Client: The target is a bacterial response regulator, with this sequence: MSDTKARLLLVDDEESFRTTLGKRLTERQYDVKSVGSGMEALDLLATTPIDVVILDIRMPGLSGIETLAEIRAKHLGVEVVLLTGHGDVPSAVEGMRLGAFDYLMKPYEIEGLLAKIEEAHAVKKEREERLRKAEERAQLDRLEKSMRF

The starting minibinder is: SVEEQRRRLERLQEDTIDKLGERANALVRRHEEARASGEGDEAAYFAELEGILRSASAAMKFFREEFRKLD

Predicted structure:
């Protein structure tokens, strides 16, 4: 199995935060894209392979929770890690209910974020491998049944 | 049946997270009332909120593993 870094999408309306975190993740060899809004995130996900989305809950316009709901509806293979402050905890619990992989409370250490990214990526990869094996088994079963006389 | 076990697990997951959400909302309301009367304790409030969210995260990790066992 290839040991490739997760392809990341950072979604946060604060440009200085996006730039700073994006640089730190790129220095750690991640493939990082970043956008300033939920709508931009959904547009990018429609055309660009992403493994893990790092999503700020509090954003103007389409909220982080609304963005998460859309990702879960349209991009089931994508894992989402929520960034939240204490004032947003009820929304973050709703995000967990909607299927976010996990959360990280601000302020956080970069190593904590890296750990969540790697956990999410590992779960994504394992799920994809299980689905691949199940499809191969189903194809073999259909072939075996079609060989009857 | 595995499908019945999956549906029960989904219901349990939903119930667990819904209760944590209700606790978080109640805590926010209680804190807002206390702050309006000048009696709020911000450090305790933040600690309780973090505890609820930590419980939600732990529950989701537990349910992911249980769903994996059904595959």
């Amino acid at each position: 199995m290839s040991d490739t870094k997760a392809r990341l999408l950072l979604v946060d309306d604060e440009e200085s935060f996006r730039t700073t975190l994006g640089k730190r993740l790129t220095e750690r060899q991640y493939d990082v894209k970043s956008v300033g809004s939920g709508m931009e995130a959904l547009d990018l996900l429609a055309t660009t392979p992403i493994d893990v989305v790092i999503l700020d809950i509090r954003m103007p316009g389409l909220s982080g929770i609304e963005t998460l709901a859309e990702i879960r509806a349209k991009h089931l293979g994508v894992e989402v890690v929520l960034l939240t402050g204490h004032g947003d905890v009820p929304s973050a619990v709703e995000g967990m209910r909607l299927g976010a992989f996990d959360y990280l409370m601000k302020p956080y250490e970069i190593e904590g974020l890296l750990a969540k990214i790697e956990e999410a990526h590992a779960v994504k990869k394992e799920r994809e491998e299980r689905l691949r094996k199940a499809e191969e088994r189903a194809q073999l079963d259909r072939l075996e049944k079609s060989m009857r006389f | 049946s595995v499908e019945e076990q999956r549906r029960r697990l989904e219901r349990l997951q939903e119930d667990t997270i819904d209760k944590l959400g209700e606790r978080a909302n109640a805590l926010v309301r209680r804190h807002e009332e206390a702050r309006a009367s000048g009696e709020g304790d911000e450090a305790a409030y933040f600690a309780e909120l973090e505890g609820i969210l930590r419980s939600a995260s732990a529950a989701m990790k537990f349910f992911r593993e249980e769903f994996r066992k059904l595959d």

Consultant: All the structures and binding outcomes we discuss are computed predictions, with no affinity measurement behind them.

Client: What happens with two replacements in the binder, D to L at position 18 and F to N at position 46?

Consultant: The modelled interface improves, and this mutant becomes the running best. L18 gives up the salt bridge D18 made with target R97, while N46 rests against target H86 as the phenylalanine did. Binder A56 also loses touch with target M96. A small polar neighbour may suit the histidine, but the contacts don't explain the gain.

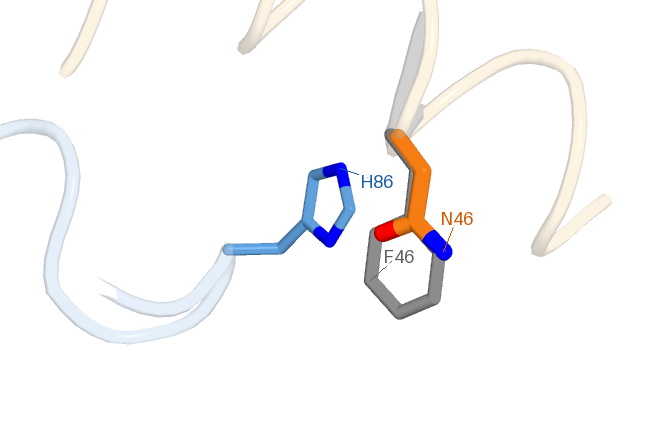
F to N at position 46 beside target H86, with the old side chain gray, the new one orange and target residues blue. Here and below, any dashes link polar atoms that lie close in one sampled model; the text counts only contacts that most of the models share.

Client: On that background, what about E to R at position 14 and D to R at position 71?

Consultant: This is expected to be a weaker binder. E14 formed a salt bridge with target R97, and D71 with target R130. Neither new arginine finds a lasting partner, probably because each brings positive charge to an already positive site.

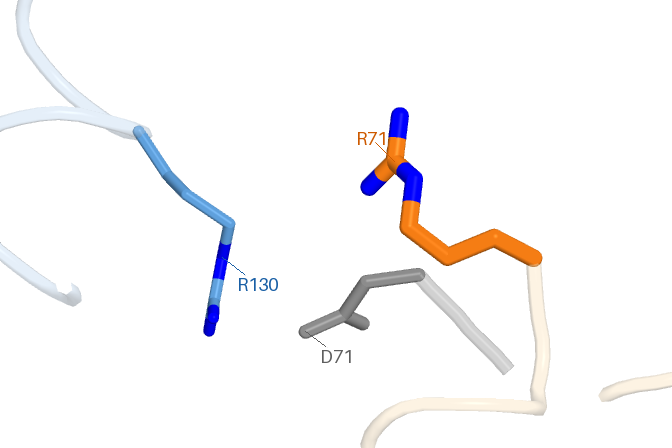
D to R at position 71, with target R130.

Client: And L to Y at position 49 with E to F at position 50?

Consultant: The modelled interface deteriorates sharply. Binder L49 and E50 both touched target H86, the glutamate through a hydrogen bond. Y49 bonds to the backbone of target G85 and F50 keeps target M105, but neither holds the histidine. Binder K61 also loses its salt bridge to target D102. Two rings may be too bulky here.

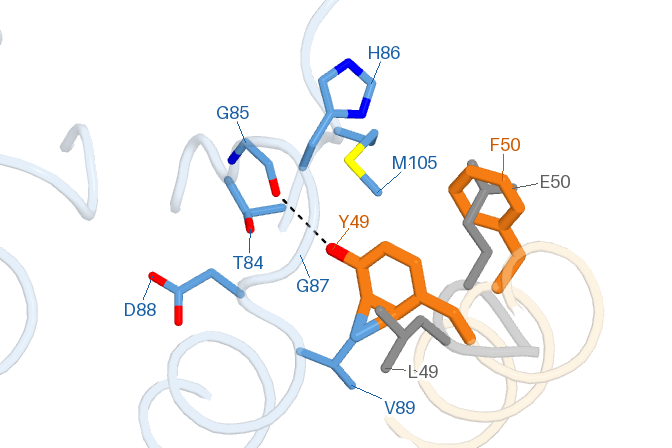
L to Y at position 49 and E to F at position 50, with target G85, H86, V89 and M105.

Client: How does A to S at position 24 fare with R to Q at position 68?

Consultant: The pair is predicted to diminish binding. S24 still meets target P90, though a hydroxyl may suit that nonpolar ring less than alanine's methyl alone. Neutral Q68 cannot keep the salt bridge to target E126, and the one between binder K61 and target D102 disappears too.

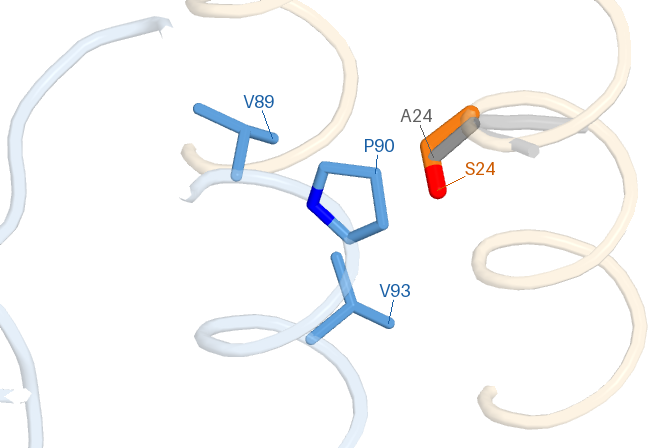
A to S at position 24, with target V89, P90 and V93.

Client: What about L to V at position 49 and L to R at position 53?

Consultant: Expect a much weaker binder, in a shifted pose. L53 lay among target V89, A92, V93 and Y103. R53 keeps only the tyrosine and forms a salt bridge with target D102, close to the positive target K116. V49 trades target H86 for M105. The new charge pair apparently cannot repay the lost hydrophobic contact.

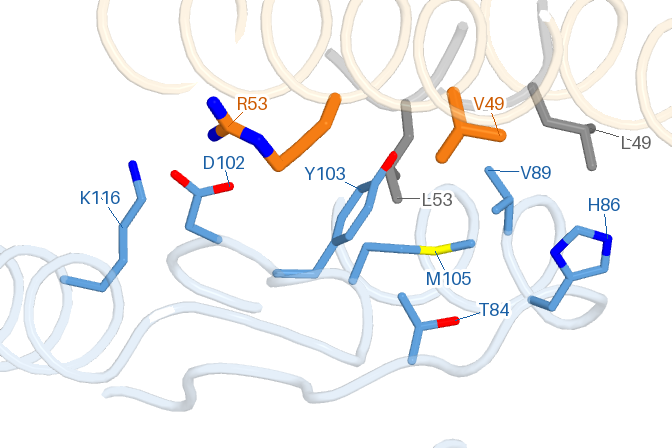
L to V at position 49 and L to R at position 53, with target V89, D102, Y103 and K116.

Client: Suppose we take S to M at position 57 and R to M at position 64?

Consultant: The modelled interface deteriorates. S57 made a hydrogen bond to target D102, and R64 to the backbone of target F101. Methionine's side chain can donate neither. M57 adds contact with target M96, but M64 has no consistent partner, suggesting that this stretch rewards polar bonds over extra hydrophobic surface.

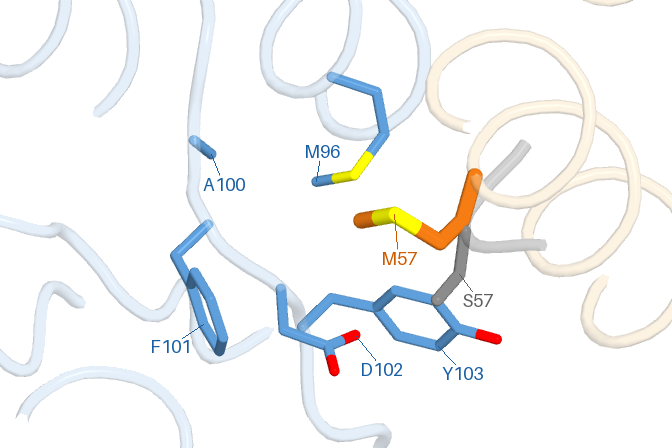
S to M at position 57, with target M96, D102 and Y103.

Client: What of I to V at position 17 with L to I at position 20?

Consultant: They are predicted to diminish binding greatly. V17 still touches target R97, I20 loses a faint contact with target V93, and binder L49 leaves target H86. Such small changes hardly explain the drop. Both new residues branch near the backbone and favor helices less than leucine, so the binder's first helix may suffer.

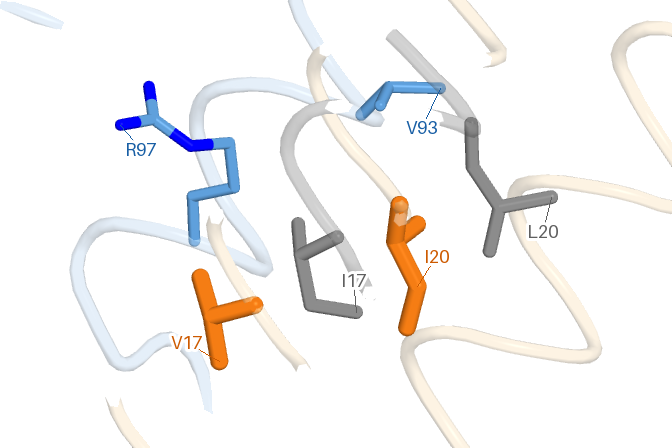
I to V at position 17 and L to I at position 20, with target V93 and R97.

Client: And E to M at position 14 with N to F at position 46?

Consultant: This mutant is expected to bind more weakly. M14 lies against target R97 but lacks the charge for a salt bridge. F46 restores the starting residue and still touches target H86. The result fits a preference for glutamate at 14, asparagine at 46, or both.

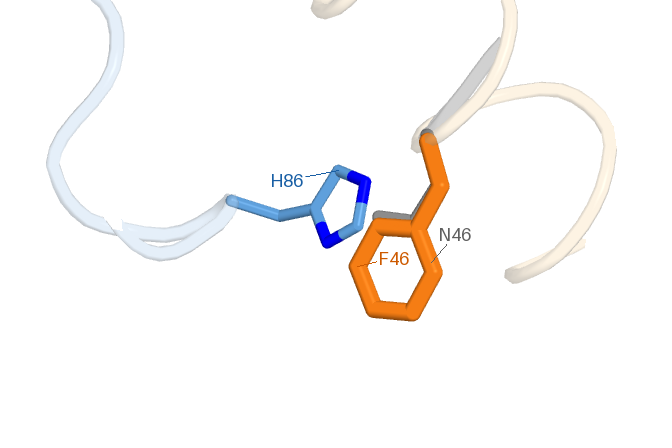
N to F at position 46, with target H86.

Client: What comes of N to S at position 25 and R to A at position 68?

Consultant: Predicted binding is essentially unchanged, so the running best stays. Binder residue 25 only grazes target P90 either way. A68 drops the salt bridge to target E126, which suggests that this bridge is dispensable, unless the serine compensates.

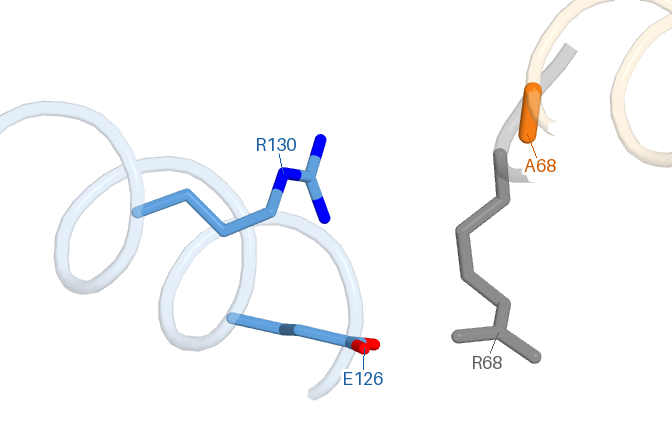
R to A at position 68, with target E126 and R130.

Client: How about N to Y at position 46 and R to Y at position 64?

Consultant: The modelled interface deteriorates badly. Y46 stays beside target H86. Y64 touches target V123 and hydrogen-bonds to E126, but abandons target F101, while binder L53 loses target V93. As with methionine at 64, losing the backbone bond to F101 is a plausible cost.

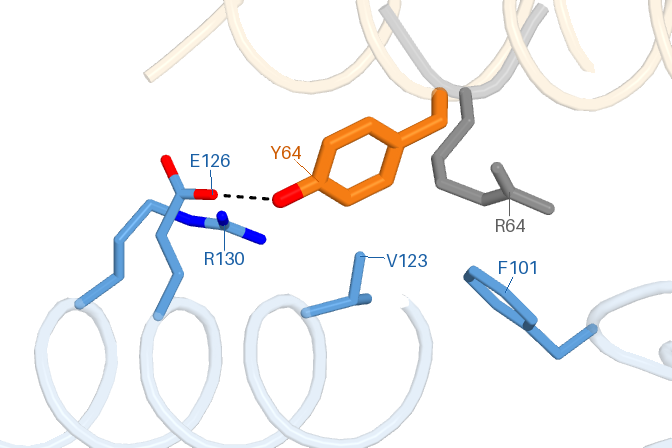
R to Y at position 64, with target F101, V123, E126 and R130.

Client: What about N to S at position 25 with M to V at position 60?

Consultant: This pair is predicted to boost binding and becomes the running best. S25 still skims target P90, and V60 keeps target M96. Binder A56 regains M96, and binder E14 nestles against target R97. The shorter valine may let the helix settle closer. Since S25 appeared in a neutral mutant, valine is the likelier contributor, though it is never tested alone.

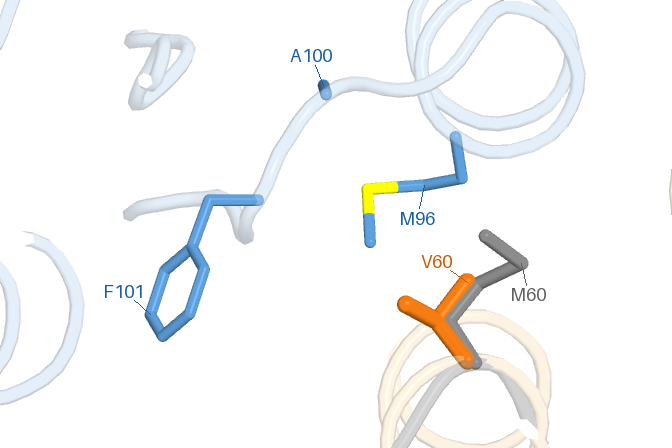
M to V at position 60, with target M96, A100 and F101.

Client: From there, what do I to R at position 17 and A to T at position 24 do?

Consultant: They give what should be a far weaker binder. R17 and T24 still touch target R97 and P90 respectively, but binder E14 loses its salt bridge to R97 and binder V28 leaves P90. Arginine at 17 may repel R97, and threonine may crowd the proline.

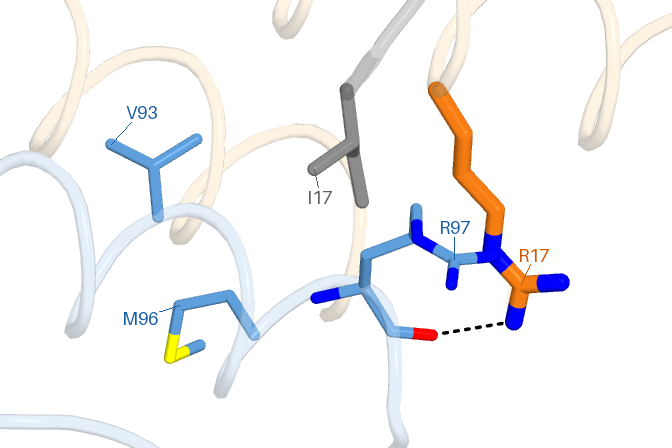
I to R at position 17, with target V93, M96 and R97.

Client: And A to N at position 24 with R to L at position 54?

Consultant: The modelled interface deteriorates markedly. N24 adds a hydrogen bond to the backbone of target P90 and reaches target V93, while binder residue 54 only brushes target Y103 before and after. However, binder E14 loses target R97 and binder A56 loses V93. The larger residue at 24 may wedge the helices away.

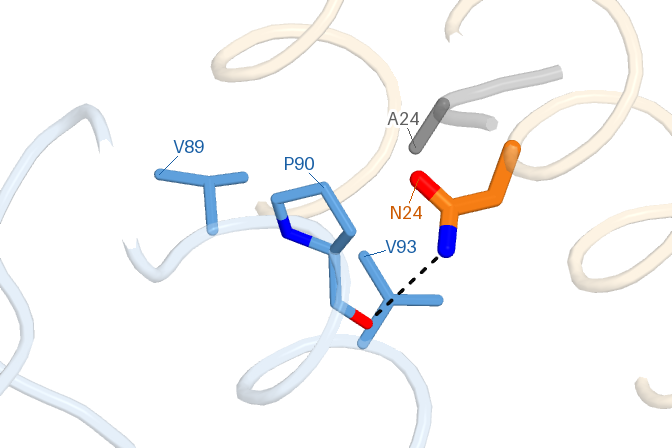
A to N at position 24, with target V89, P90 and V93.

Client: What happens with E to Y at position 50 and L to M at position 53?

Consultant: Binding is predicted to diminish steeply. Y50 lacks the glutamate's hydrogen bond to target H86, although binder N46 gains one. M53 trades target V93 for M105, and binder A56 loses target V93 and M96. The hydrophobic centre seems to fit less well, even with a new salt bridge from binder K61 to target E119.

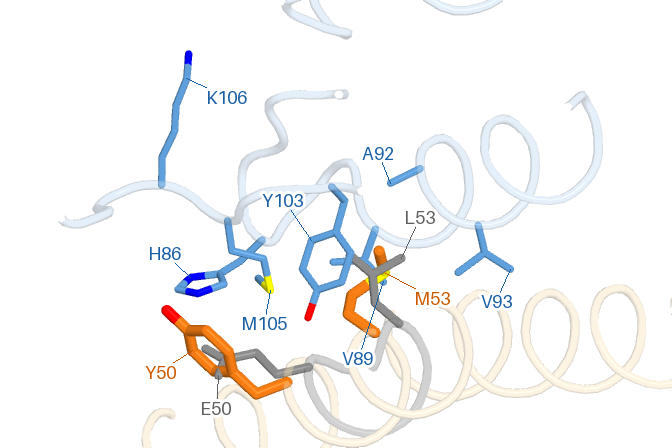
E to Y at position 50 and L to M at position 53, with target H86, V93, Y103 and M105.

Client: What about L to F at position 49 and R to K at position 68?

Consultant: A much weaker binder is expected. K68 preserves the salt bridge to target E126. F49 keeps target V89 but loses H86, and binder A56 slips off target V93. Suspicion falls on position 49, where tyrosine and valine also lost the histidine that leucine reaches.

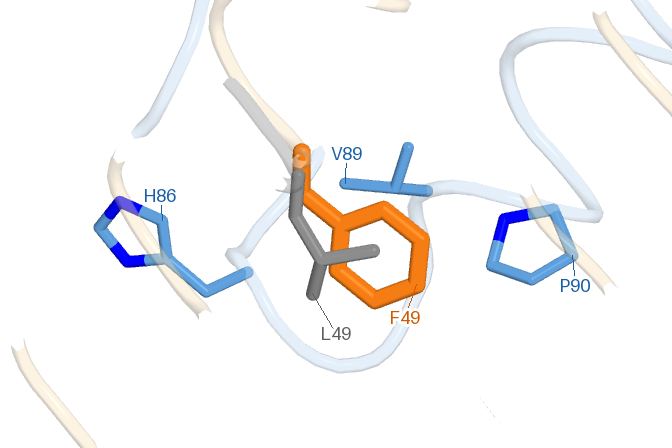
L to F at position 49, with target H86, V89 and P90.

Client: And A to I at position 24 with K to Q at position 61?

Consultant: The modelled interface deteriorates severely. No reliable binding arrangement emerges, so the new contacts cannot be read. Isoleucine may be too large for alanine's place against target P90, and glutamine lacks the charge that paired binder K61 with target D102.

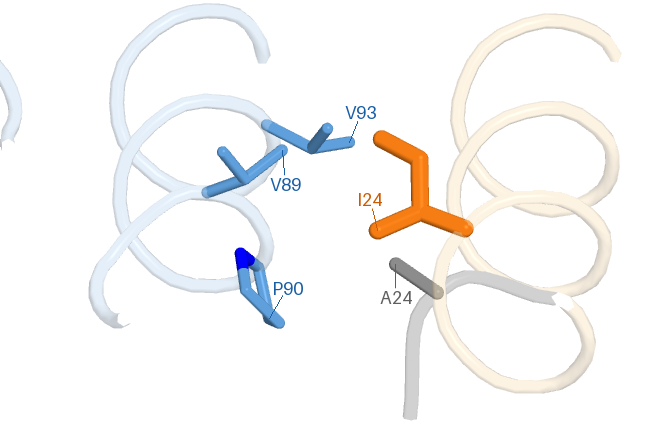
A to I at position 24, with target V89, P90 and V93.

Client: How do I to Q at position 17 and L to T at position 53 fare?

Consultant: They are predicted to diminish binding substantially. Q17 still touches target R97. T53 hydrogen-bonds to target Y103 but gives up V89, A92 and V93, and binder A56 loses target V93 and M96. Threonine is probably too short and polar to cover this patch.

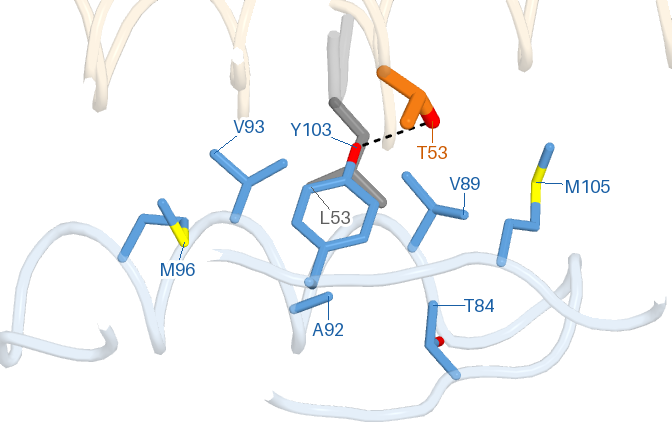
L to T at position 53, with target V89, A92, V93 and Y103.

Client: What about Q to R at position 13 and I to L at position 17?

Consultant: The modelled interface improves, making this mutant the running best. Q13 had no lasting partner, whereas R13 lies along target R97 and hydrogen-bonds to the backbone of M96 and R97. L17 keeps its contact with R97, though binder L53 loses target A92 and V93. Arginine's reach to backbone oxygens may outweigh the like charge nearby, and leucine may steady the helix, but their shares cannot be separated.

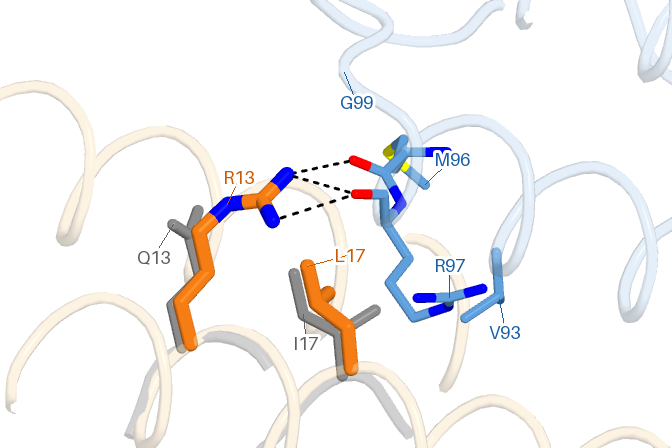
Q to R at position 13 and I to L at position 17, with target M96 and R97.

Client: Which design is best overall?

Consultant: That last mutant, which carries R13, L17, L18, S25, N46 and V60. It has a confidently modelled interface and is expected to be a far stronger binder than the start. Its sequence is: SVEEQRRRLERLREDTLLKLGERASALVRRHEEARASGEGDEAAYNAELEGILRSASAAVKFFREEFRKLD

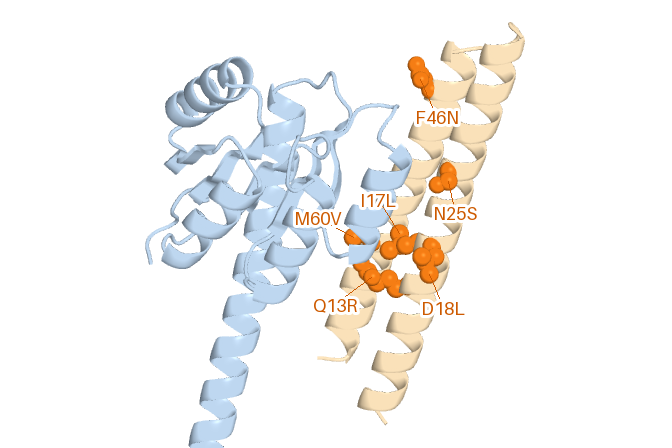
The final complex, with the target pale blue, the binder pale orange and side chains that differ from the start as orange spheres.

Client: So what does this target want from a binder?

Consultant: The replacements came in pairs, so each preference is an inference. The predictions favor a closely fitted nonpolar centre: binder L49 and L53 over target V89 and Y103, small A56 and V60 against target M96, and alanine at 24 facing target P90.

Around it, they favor specific polar partners. Binder N46 and E50 meet target H86, S57 and K61 engage target D102, R64 bonds to the backbone of target F101, and D71 pairs with target R130. Target R97 is best surrounded by an acid at 14, leucines at 17 and 18, and an arginine at 13 that reaches its backbone. Positions 25 and 68 look more tolerant.

The predictions argue against anything larger than alanine at 24, aromatic rings at 46, 49, 50 or 64, polar residues at 17 or 53, and positive charge at 14 or 71. They also disfavor gaining a hydrogen bond or salt bridge at the expense of the nonpolar fit.